Designing a minibinder against a pyridoxamine 5'-phosphate oxidase family protein

The target is a pyridoxamine 5'-phosphate oxidase family protein from Bacillaceae.

Target sequence: MILDHTVVNFLQRTEPLFIHLAVSNVDRHPISVRGFGVKIDDGIDCLNIYILKAQTEKVLSYLSSGNGVVACLFTDGFSNESYQIKGKFINYKASTREDLEILTGYRKSSLILFPKMYAKFPLSTAICDVISYKAEEIFVQTPGPYAGSKYQKGDAINDS

Starting binder sequence: MRIIKNSIEVGGITLRIVTVGDDEEDSGLIVYYYSDGLTAEVVYFDPDTLEWITETIPASEVKI

Structure prediction before any mutation:
Amino acid sequence: MILDHTVVNFLQRTEPLFIHLAVSNVDRHPISVRGFGVKIDDGIDCLNIYILKAQTEKVLSYLSSGNGVVACLFTDGFSNESYQIKGKFINYKASTREDLEILTGYRKSSLILFPKMYAKFPLSTAICDVISYKAEEIFVQTPGPYAGSKYQKGDAINDS
Amino acid sequence: MRIIKNSIEVGGITLRIVTVGDDEEDSGLIVYYYSDGLTAEVVYFDPDTLEWITETIPASEVKI
């Protein structure tokens, strides 16, 4: 299990959570898109990242012409505590009614920092797709002396 | 307005990321700086069209 309880709690309880999903292609010229939610499938190290449907085709094009490598940066919008989680693409799907709670929660938490934008931005299941990937590596990315170091689980003494 | 700087690495290549963490204009501005040092991708919400806009421009032309 790559995703331990510390990282899972960070992803599920941080409000607001800034999310960037990056993918590469055969030429190794990566792109990144903004994420608008994350859902964790417990027990299988799967991350489900909500992205704008308008950007899905570009993301999938890069994945199909690359090695299926996905990286996500997750940042606490208040503290800047950050993790980068790398892995391999699994699949994508359109958002359904089962995804409504995730997107509604994300919009609500984001209104705290961006009230004018999210009052107008129609974040909903109709405009999002879900990119799923299996987590393989976690890096501490919090700005500071440990930025870029590999996350060490179990003892939790490296997250200082 | 708060500027958050970080990075993401995929496929052995690093993208530098600049995010506006809060702003009173509510732009949601993100800048991804490409590893060539010359190109940036600017991402923001356009309140007139109600869409997220992505523009590729020279890194020297980025205004924050």
């Amino acid at each position: 299990m790559i995703l331990d309880h510390t990282v899972v709690n960070f992803l599920q309880r941080t409000e607001p959570l800034f999310i960037h999903l990056a993918v590469s292609n055969v030429d190794r010229h990566p792109i990144s898109v903004r994420g608008f939610g994350v859902k964790i499938d417990d027990g299988i190290d799967c991350l489900n990242i909500y992205i704008l449907k308008a950007q899905t085709e570009k993301v999938l094009s890069y994945l199909s012409s690359g090695n299926g490598v996905v990286a996500c940066l997750f940042t606490d919008g208040f503290s800047n505590e950050s993790y980068q989680i790398k892995g391999k693409f699994i699949n994508y799907k359109a958002s359904t009614r089962e995804d409504l709670e995730i997107l509604t929660g994300y919009r609500k938490s984001s209104l705290i920092l961006f009230p004018k934008m999210y009052a107008k931005f129609p974040l909903s299941t109709a405009i999002c797709d879900v990119i799923s990937y299996k987590a393989e590596e976690i890096f501490v990315q919090t700005p500071g002396p440990y930025a870029g170091s590999k996350y060490q689980k179990g003892d939790a003494i490296n997250d200082s | 307005m708060r500027i958050i700087k970080n990075s993401i690495e995929v496929g052995g290549i690093t993208l530098r990321i600049v995010t506006v963490g809060d702003d009173e204009e509510d732009s949601g501005l993100i800048v991804y700086y490409y590893s060539d040092g010359l190109t940036a991708e600017v991402v923001y919400f356009d309140p007139d069209t109600l869409e997220w806009i992505t523009e590729t421009i020279p890194a020297s032309e980025v205004k924050i």

All structures and binding effects here are computed rather than measured, and may be mistaken.

The first mutant changes L to W at binder position 50, where leucine rests against target K120. In the prediction, it looks like a large step backward. No reliable bound arrangement emerges, so contacts cannot explain the loss. The starting design remains the incumbent, the best design so far, on which each mutant is built until one beats it.

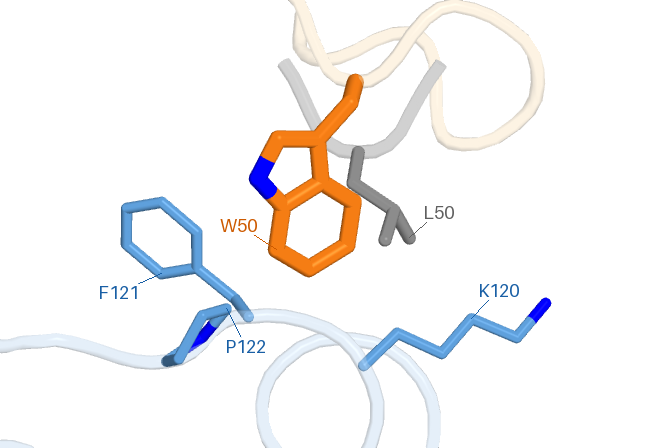
L to W at position 50, with the old side chain gray, the new one orange, and target K120, F121 and P122 blue. Throughout, dashed lines are the polar contacts of just the one model drawn; some don't hold up in repeat predictions, and the text doesn't count them.

Binder Y32 lies against target H20 and S32 and hydrogen-bonds to the histidine. Introduced into the incumbent, Y to S at position 32 produces a large loss in predicted binding. Serine only grazes target S32, and binder D26 loses its hydrogen bonds to the target backbone. The small side chain probably cannot fill the ring's place.

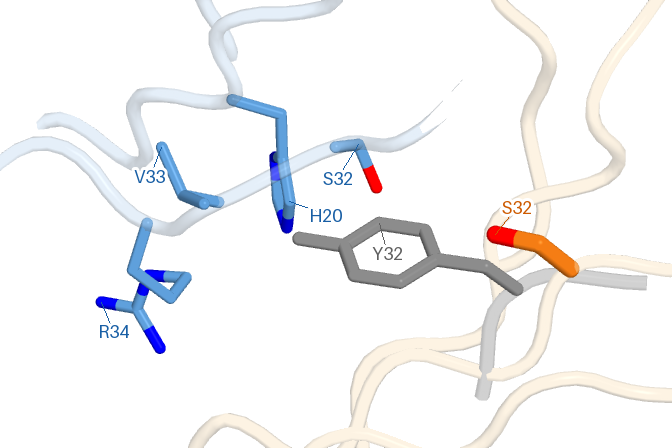
Y to S at position 32, with target H20, S32, V33 and R34.

The binder is altered by D to S at position 23, a loop site with no lasting target contact. Its predicted grip stays about as it was. Serine also finds no partner, which may explain the indifference.

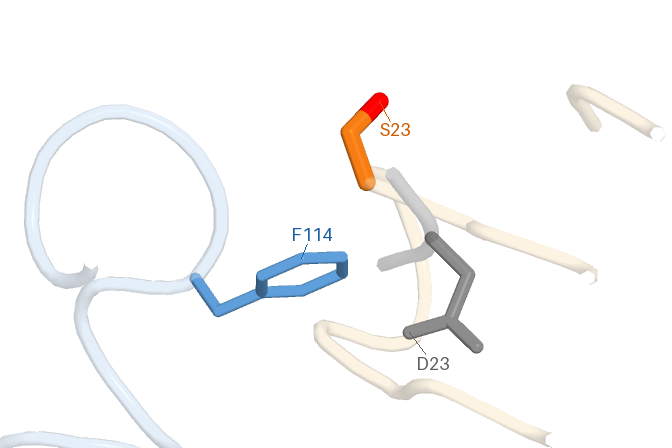
D to S at position 23, with target F114.

The mutation E to W at position 9 replaces a glutamate that forms a salt bridge with target K86 and a backbone hydrogen bond to target Q84. Predicted binding trails the incumbent's by a wide margin. Tryptophan keeps the backbone bond and lies across target Q84, K86, F139 and Q141. That packing apparently cannot repay the lost charge pair and the reduced contacts of binder S7 and V10.

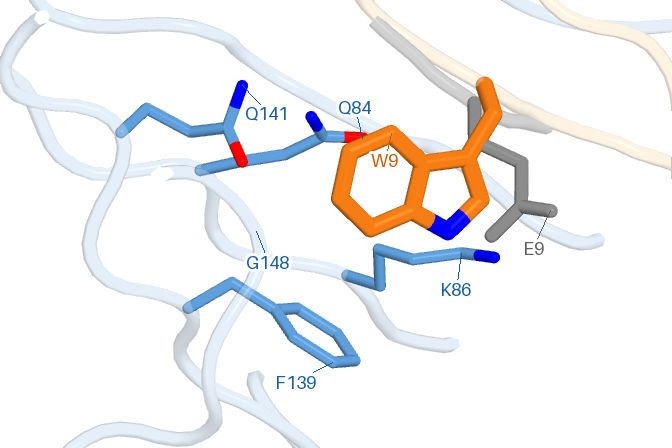
E to W at position 9, with target Q84, K86, F139 and Q141.

Binder I8, in the first strand, nestles among target A22, A71, C72 and L73. With I to Y at position 8, the binder is a far weaker predicted hit than the incumbent. It cannot be placed on the target with confidence; tyrosine may be too bulky for this nonpolar patch.

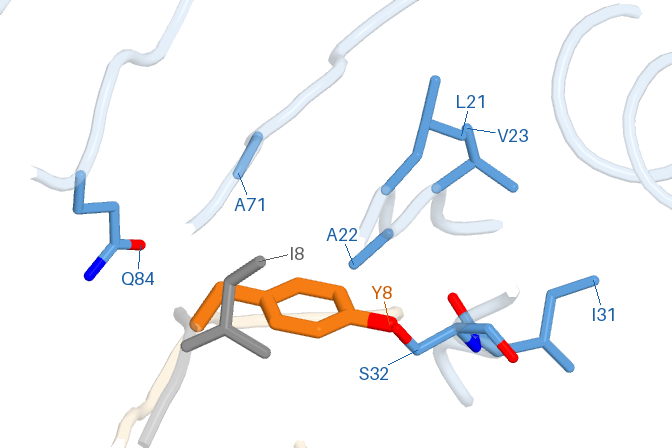
I to Y at position 8, laid onto the earlier design's pose, with target A22, S32, A71 and Q84.

The next mutation is L to I at position 15, where leucine touches target P30. The modeled complex suggests that it tightens binding, and this mutant becomes the incumbent. Isoleucine reaches target P30, I31 and S32, while binder Y32 gains a hydrogen bond to the backbone of target R34. A beta-branched residue suits a strand and may seat this one more snugly.

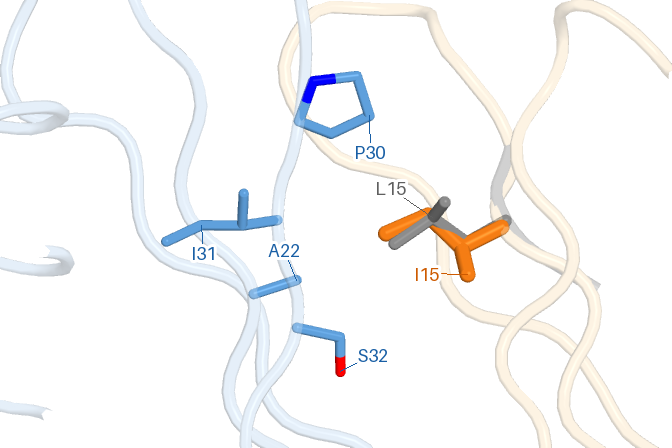
L to I at position 15, with target P30, I31 and S32.

Binder Y34, in a loop, touches target P30 and I31 and hydrogen-bonds to the backbone of target S32. The mutant with Y to R at position 34 looks like a wash in the prediction. Arginine merely brushes target H29, suggesting that the tyrosine's contacts are dispensable.

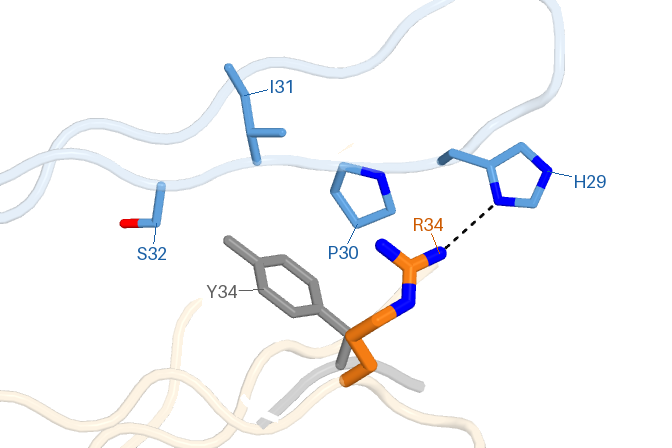
Y to R at position 34, with target H29, P30, I31 and S32.

Binder I8 now touches target Q84 as well as A22, A71, C72 and L73. Introduced into the incumbent, I to W at position 8 produces a large loss in computed binding. Tryptophan extends to target H20 and L21, but binder N6 loses its hydrogen bond to the backbone of target Q141, and binder I4 and V10 lose some packing. The big ring probably displaces its own strand.

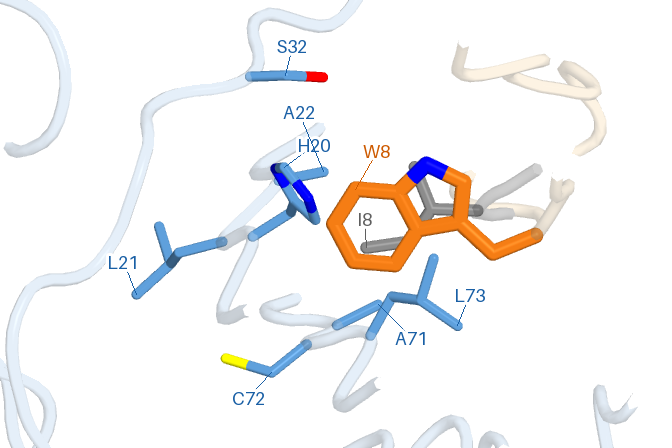
I to W at position 8, with target H20, L21, A22, A71 and L73.

The binder is altered by V to E at position 10, where valine sits among target A22, V23, S24, P30, V69 and A71. Its predicted grip is thereby loosened. Glutamate hydrogen-bonds to target S24 and pairs with target K86, but of the old packing only target V69 remains. The polar bonds seem a poor exchange for a close hydrophobic fit.

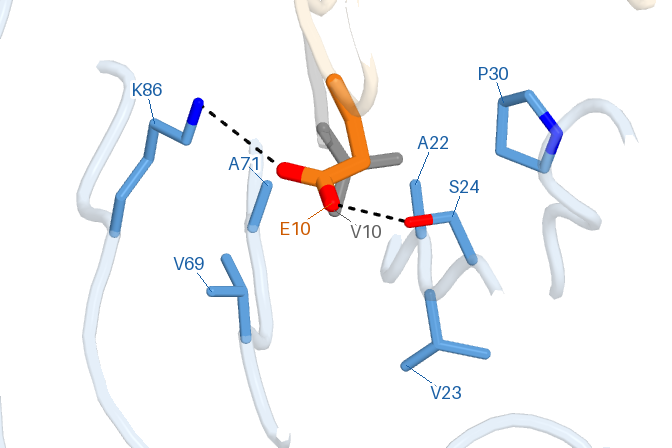
V to E at position 10, with target A22, S24, V69 and K86.

The mutation E to Q at position 41 neutralizes a side chain that forms a salt bridge with target K58. Predicted binding resembles the incumbent's. Glutamine makes only glancing contact with target S32 and K58, so the bridge appears to contribute little.

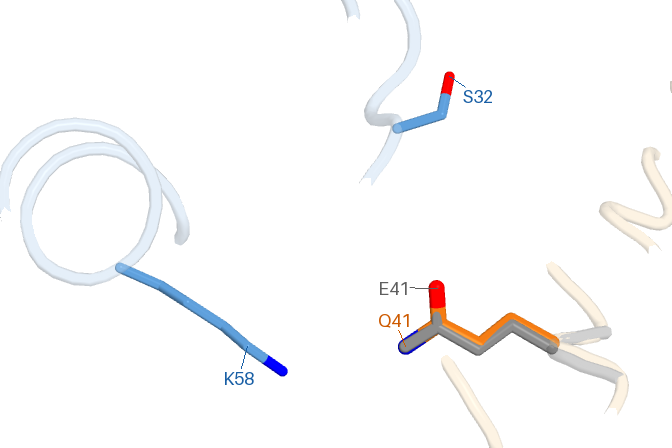
E to Q at position 41, with target S32 and K58.

Binder R2 hydrogen-bonds to the backbone of target G77 and F78 and leans on the phenylalanine. With R to H at position 2, the binder is predicted to be a comparable hit to the incumbent. Histidine holds no persistent contact, implying that these bonds near the chain's end are optional.

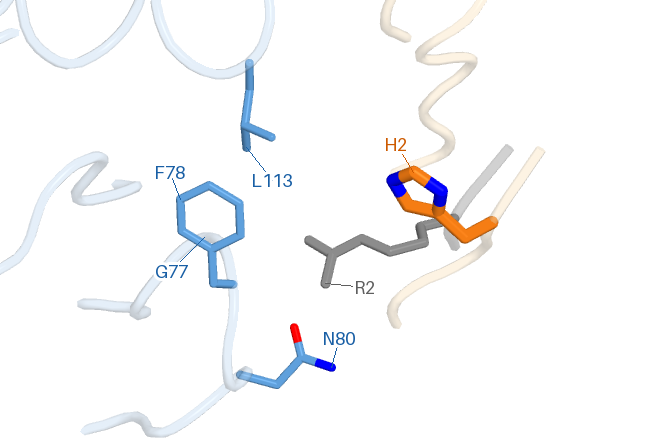
R to H at position 2, with target G77, F78 and N80.

Another mutant changes I to N at position 8, replacing the isoleucine that covers target A22, A71, C72, L73 and Q84. Modeling suggests that this greatly loosens binding. No trustworthy complex results, but burying a polar amide against a mostly nonpolar surface is likely to be costly, even at a similar size.

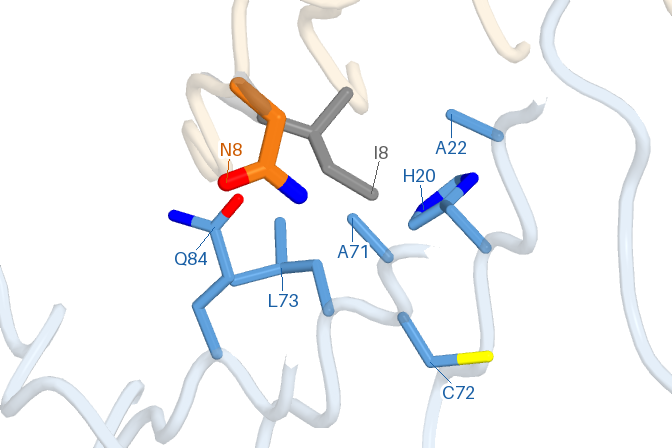
I to N at position 8, laid onto the earlier design's pose, with target A22, A71, C72 and L73.

Binder Y32 now lies along target H20, S32 and V33, hydrogen-bonding to the histidine and to the backbone of target R34. The mutant with Y to Q at position 32 looks like a large step backward in predicted binding. Glutamine touches target P30 instead, and binder I30 and Y34 lose contacts. A flexible amide seems unable to stand in for the ring and its hydroxyl.

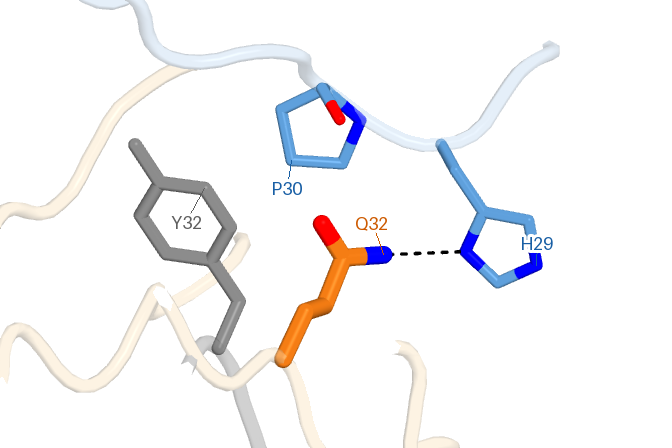
Y to Q at position 32, the old binder laid onto the new pose, with target H29 and P30.

The mutation I to Y at position 8 returns, now alongside binder I15, again replacing the isoleucine on the patch around target A22 and L73. It produces a loss in predicted binding. Tyrosine covers the patch and hydrogen-bonds to target S32, but binder R2, I4 and N6 each lose an interaction. As with tryptophan, bulk appears to disturb the first strand.

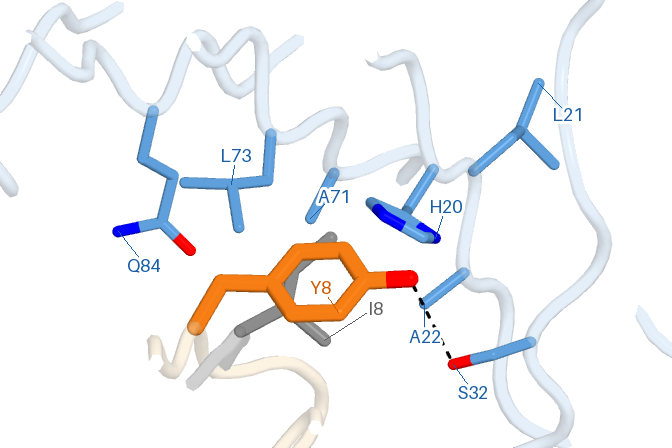
I to Y at position 8, with target H20, A22, S32, L73 and Q84.

The binder is altered by I to A at position 4, where isoleucine meets target F18 and N80. Its modeled grip is thereby greatly loosened. Alanine has no stable contact and is presumably too short to support this part of the strand against the target.

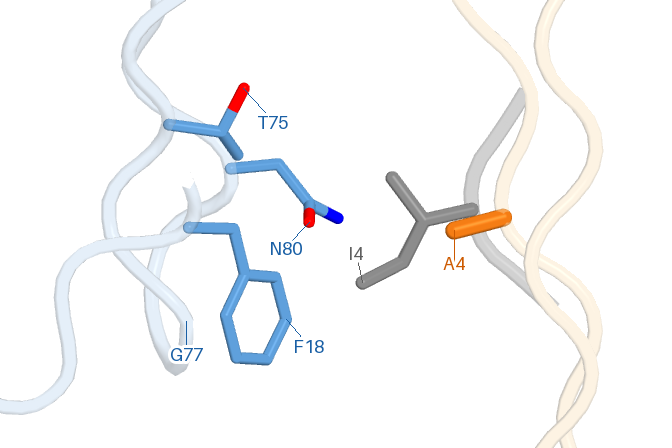
I to A at position 4, with target F18, T75, G77 and N80.

The mutation Y to D at position 32 removes the ring that lies on target H20, S32 and V33. Predicted binding trails the incumbent's. Aspartate forms a salt bridge with target R34, but binder I30 loses its packing against target H20 and R34. The charge pair may offer partial compensation, yet none of the smaller polar residues tried here matches tyrosine.

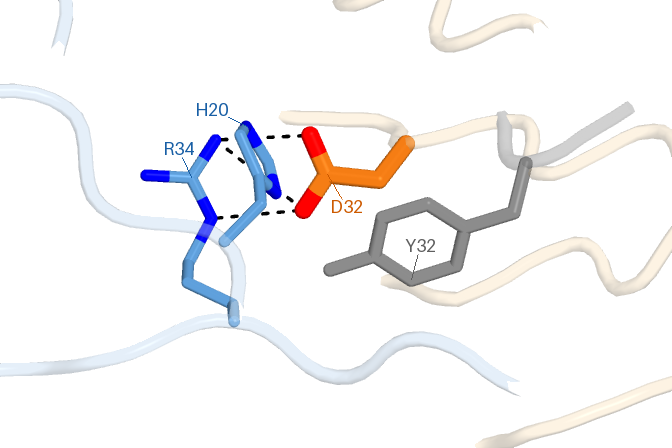
Y to D at position 32, the old binder laid onto the new pose, with target H20 and R34.

Binder G28, in the third strand, only skims target R34, F114 and M117. With G to E at position 28, the binder is a stronger predicted hit and becomes the incumbent, retaining I15. Glutamate forms a salt bridge with target R34 and rests against target F114. It probably helps because, unlike aspartate at position 32, it reaches the arginine without sacrificing a useful side chain.

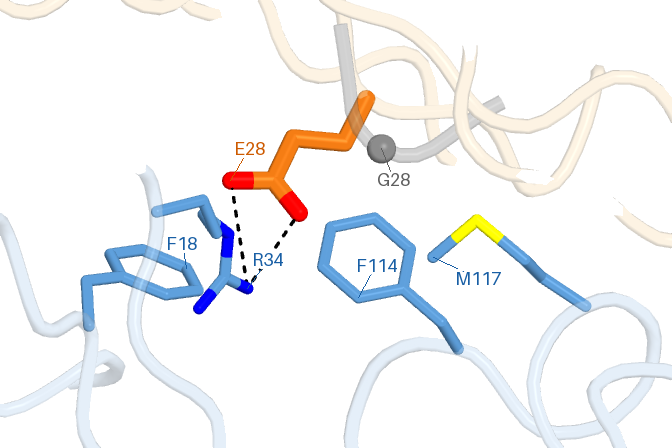
G to E at position 28, with target R34, F114 and M117.

The next mutation is G to I at position 21, a second-strand site with no sustained target contact. The modeled complex suggests tighter binding, and this mutant becomes the incumbent. Isoleucine packs against target F18 and F114, likely burying aromatic surface that glycine leaves uncovered. It may also steady the strand.

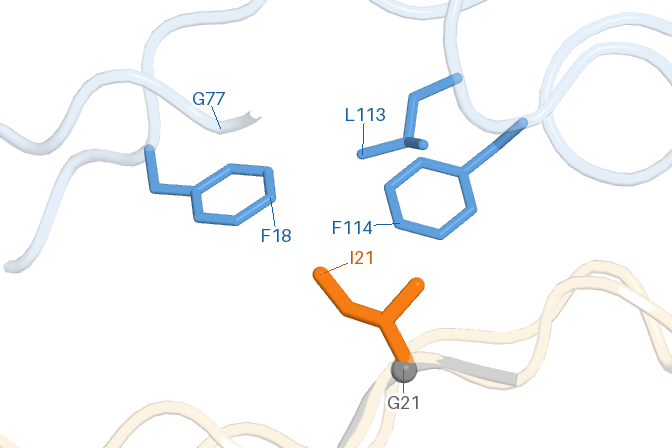
G to I at position 21, with target F18, L113 and F114.

The mutation Y to S at position 34 replaces the loop tyrosine that touches target P30 and I31 and bonds to the backbone of target S32. In the prediction, it looks like a wash, and the incumbent stays. Serine makes no lasting contact, which, like the arginine result, suggests that little depends on this side chain.

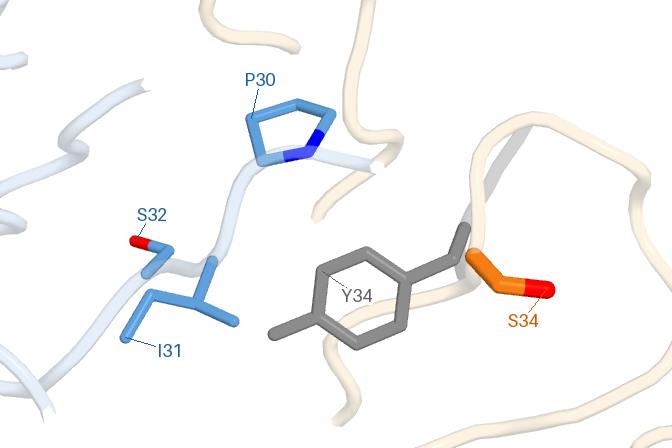
Y to S at position 34, with target P30, I31 and S32.

The best design overall carries L to I at position 15, G to I at position 21 and G to E at position 28. It is predicted to bind far better than the start, with a confidently modeled interface.

Final binder sequence: MRIIKNSIEVGGITIRIVTVIDDEEDSELIVYYYSDGLTAEVVYFDPDTLEWITETIPASEVKI

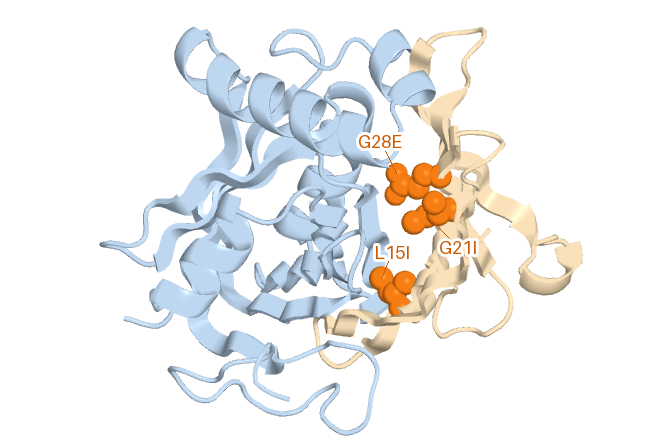
The final complex, with the target pale blue, the binder pale orange and the side chains that differ from the start as orange spheres.

The predictions favor a binder that lays branched aliphatic side chains along its first strand: I4 near target N80, I8 on the patch around target A22 and L73, and V10 by target P30 and V69. They also favor binder E9 paired with target K86, and binder Y32 supplying both a ring and a hydrogen bond to target H20. Predicted gains come from isoleucine at position 15 along target P30 to S32, isoleucine at position 21 against target F18 and F114, and glutamate at position 28 opposite target R34.

Binder positions 2, 23, 34 and 41 tolerate the replacements tried. The predictions argue against aromatic or polar residues at position 8, tryptophan at 9 or 50, glutamate at 10, alanine at 4, and smaller polar residues at 32. They favor adding contacts where the binder has few, while leaving its close fits intact.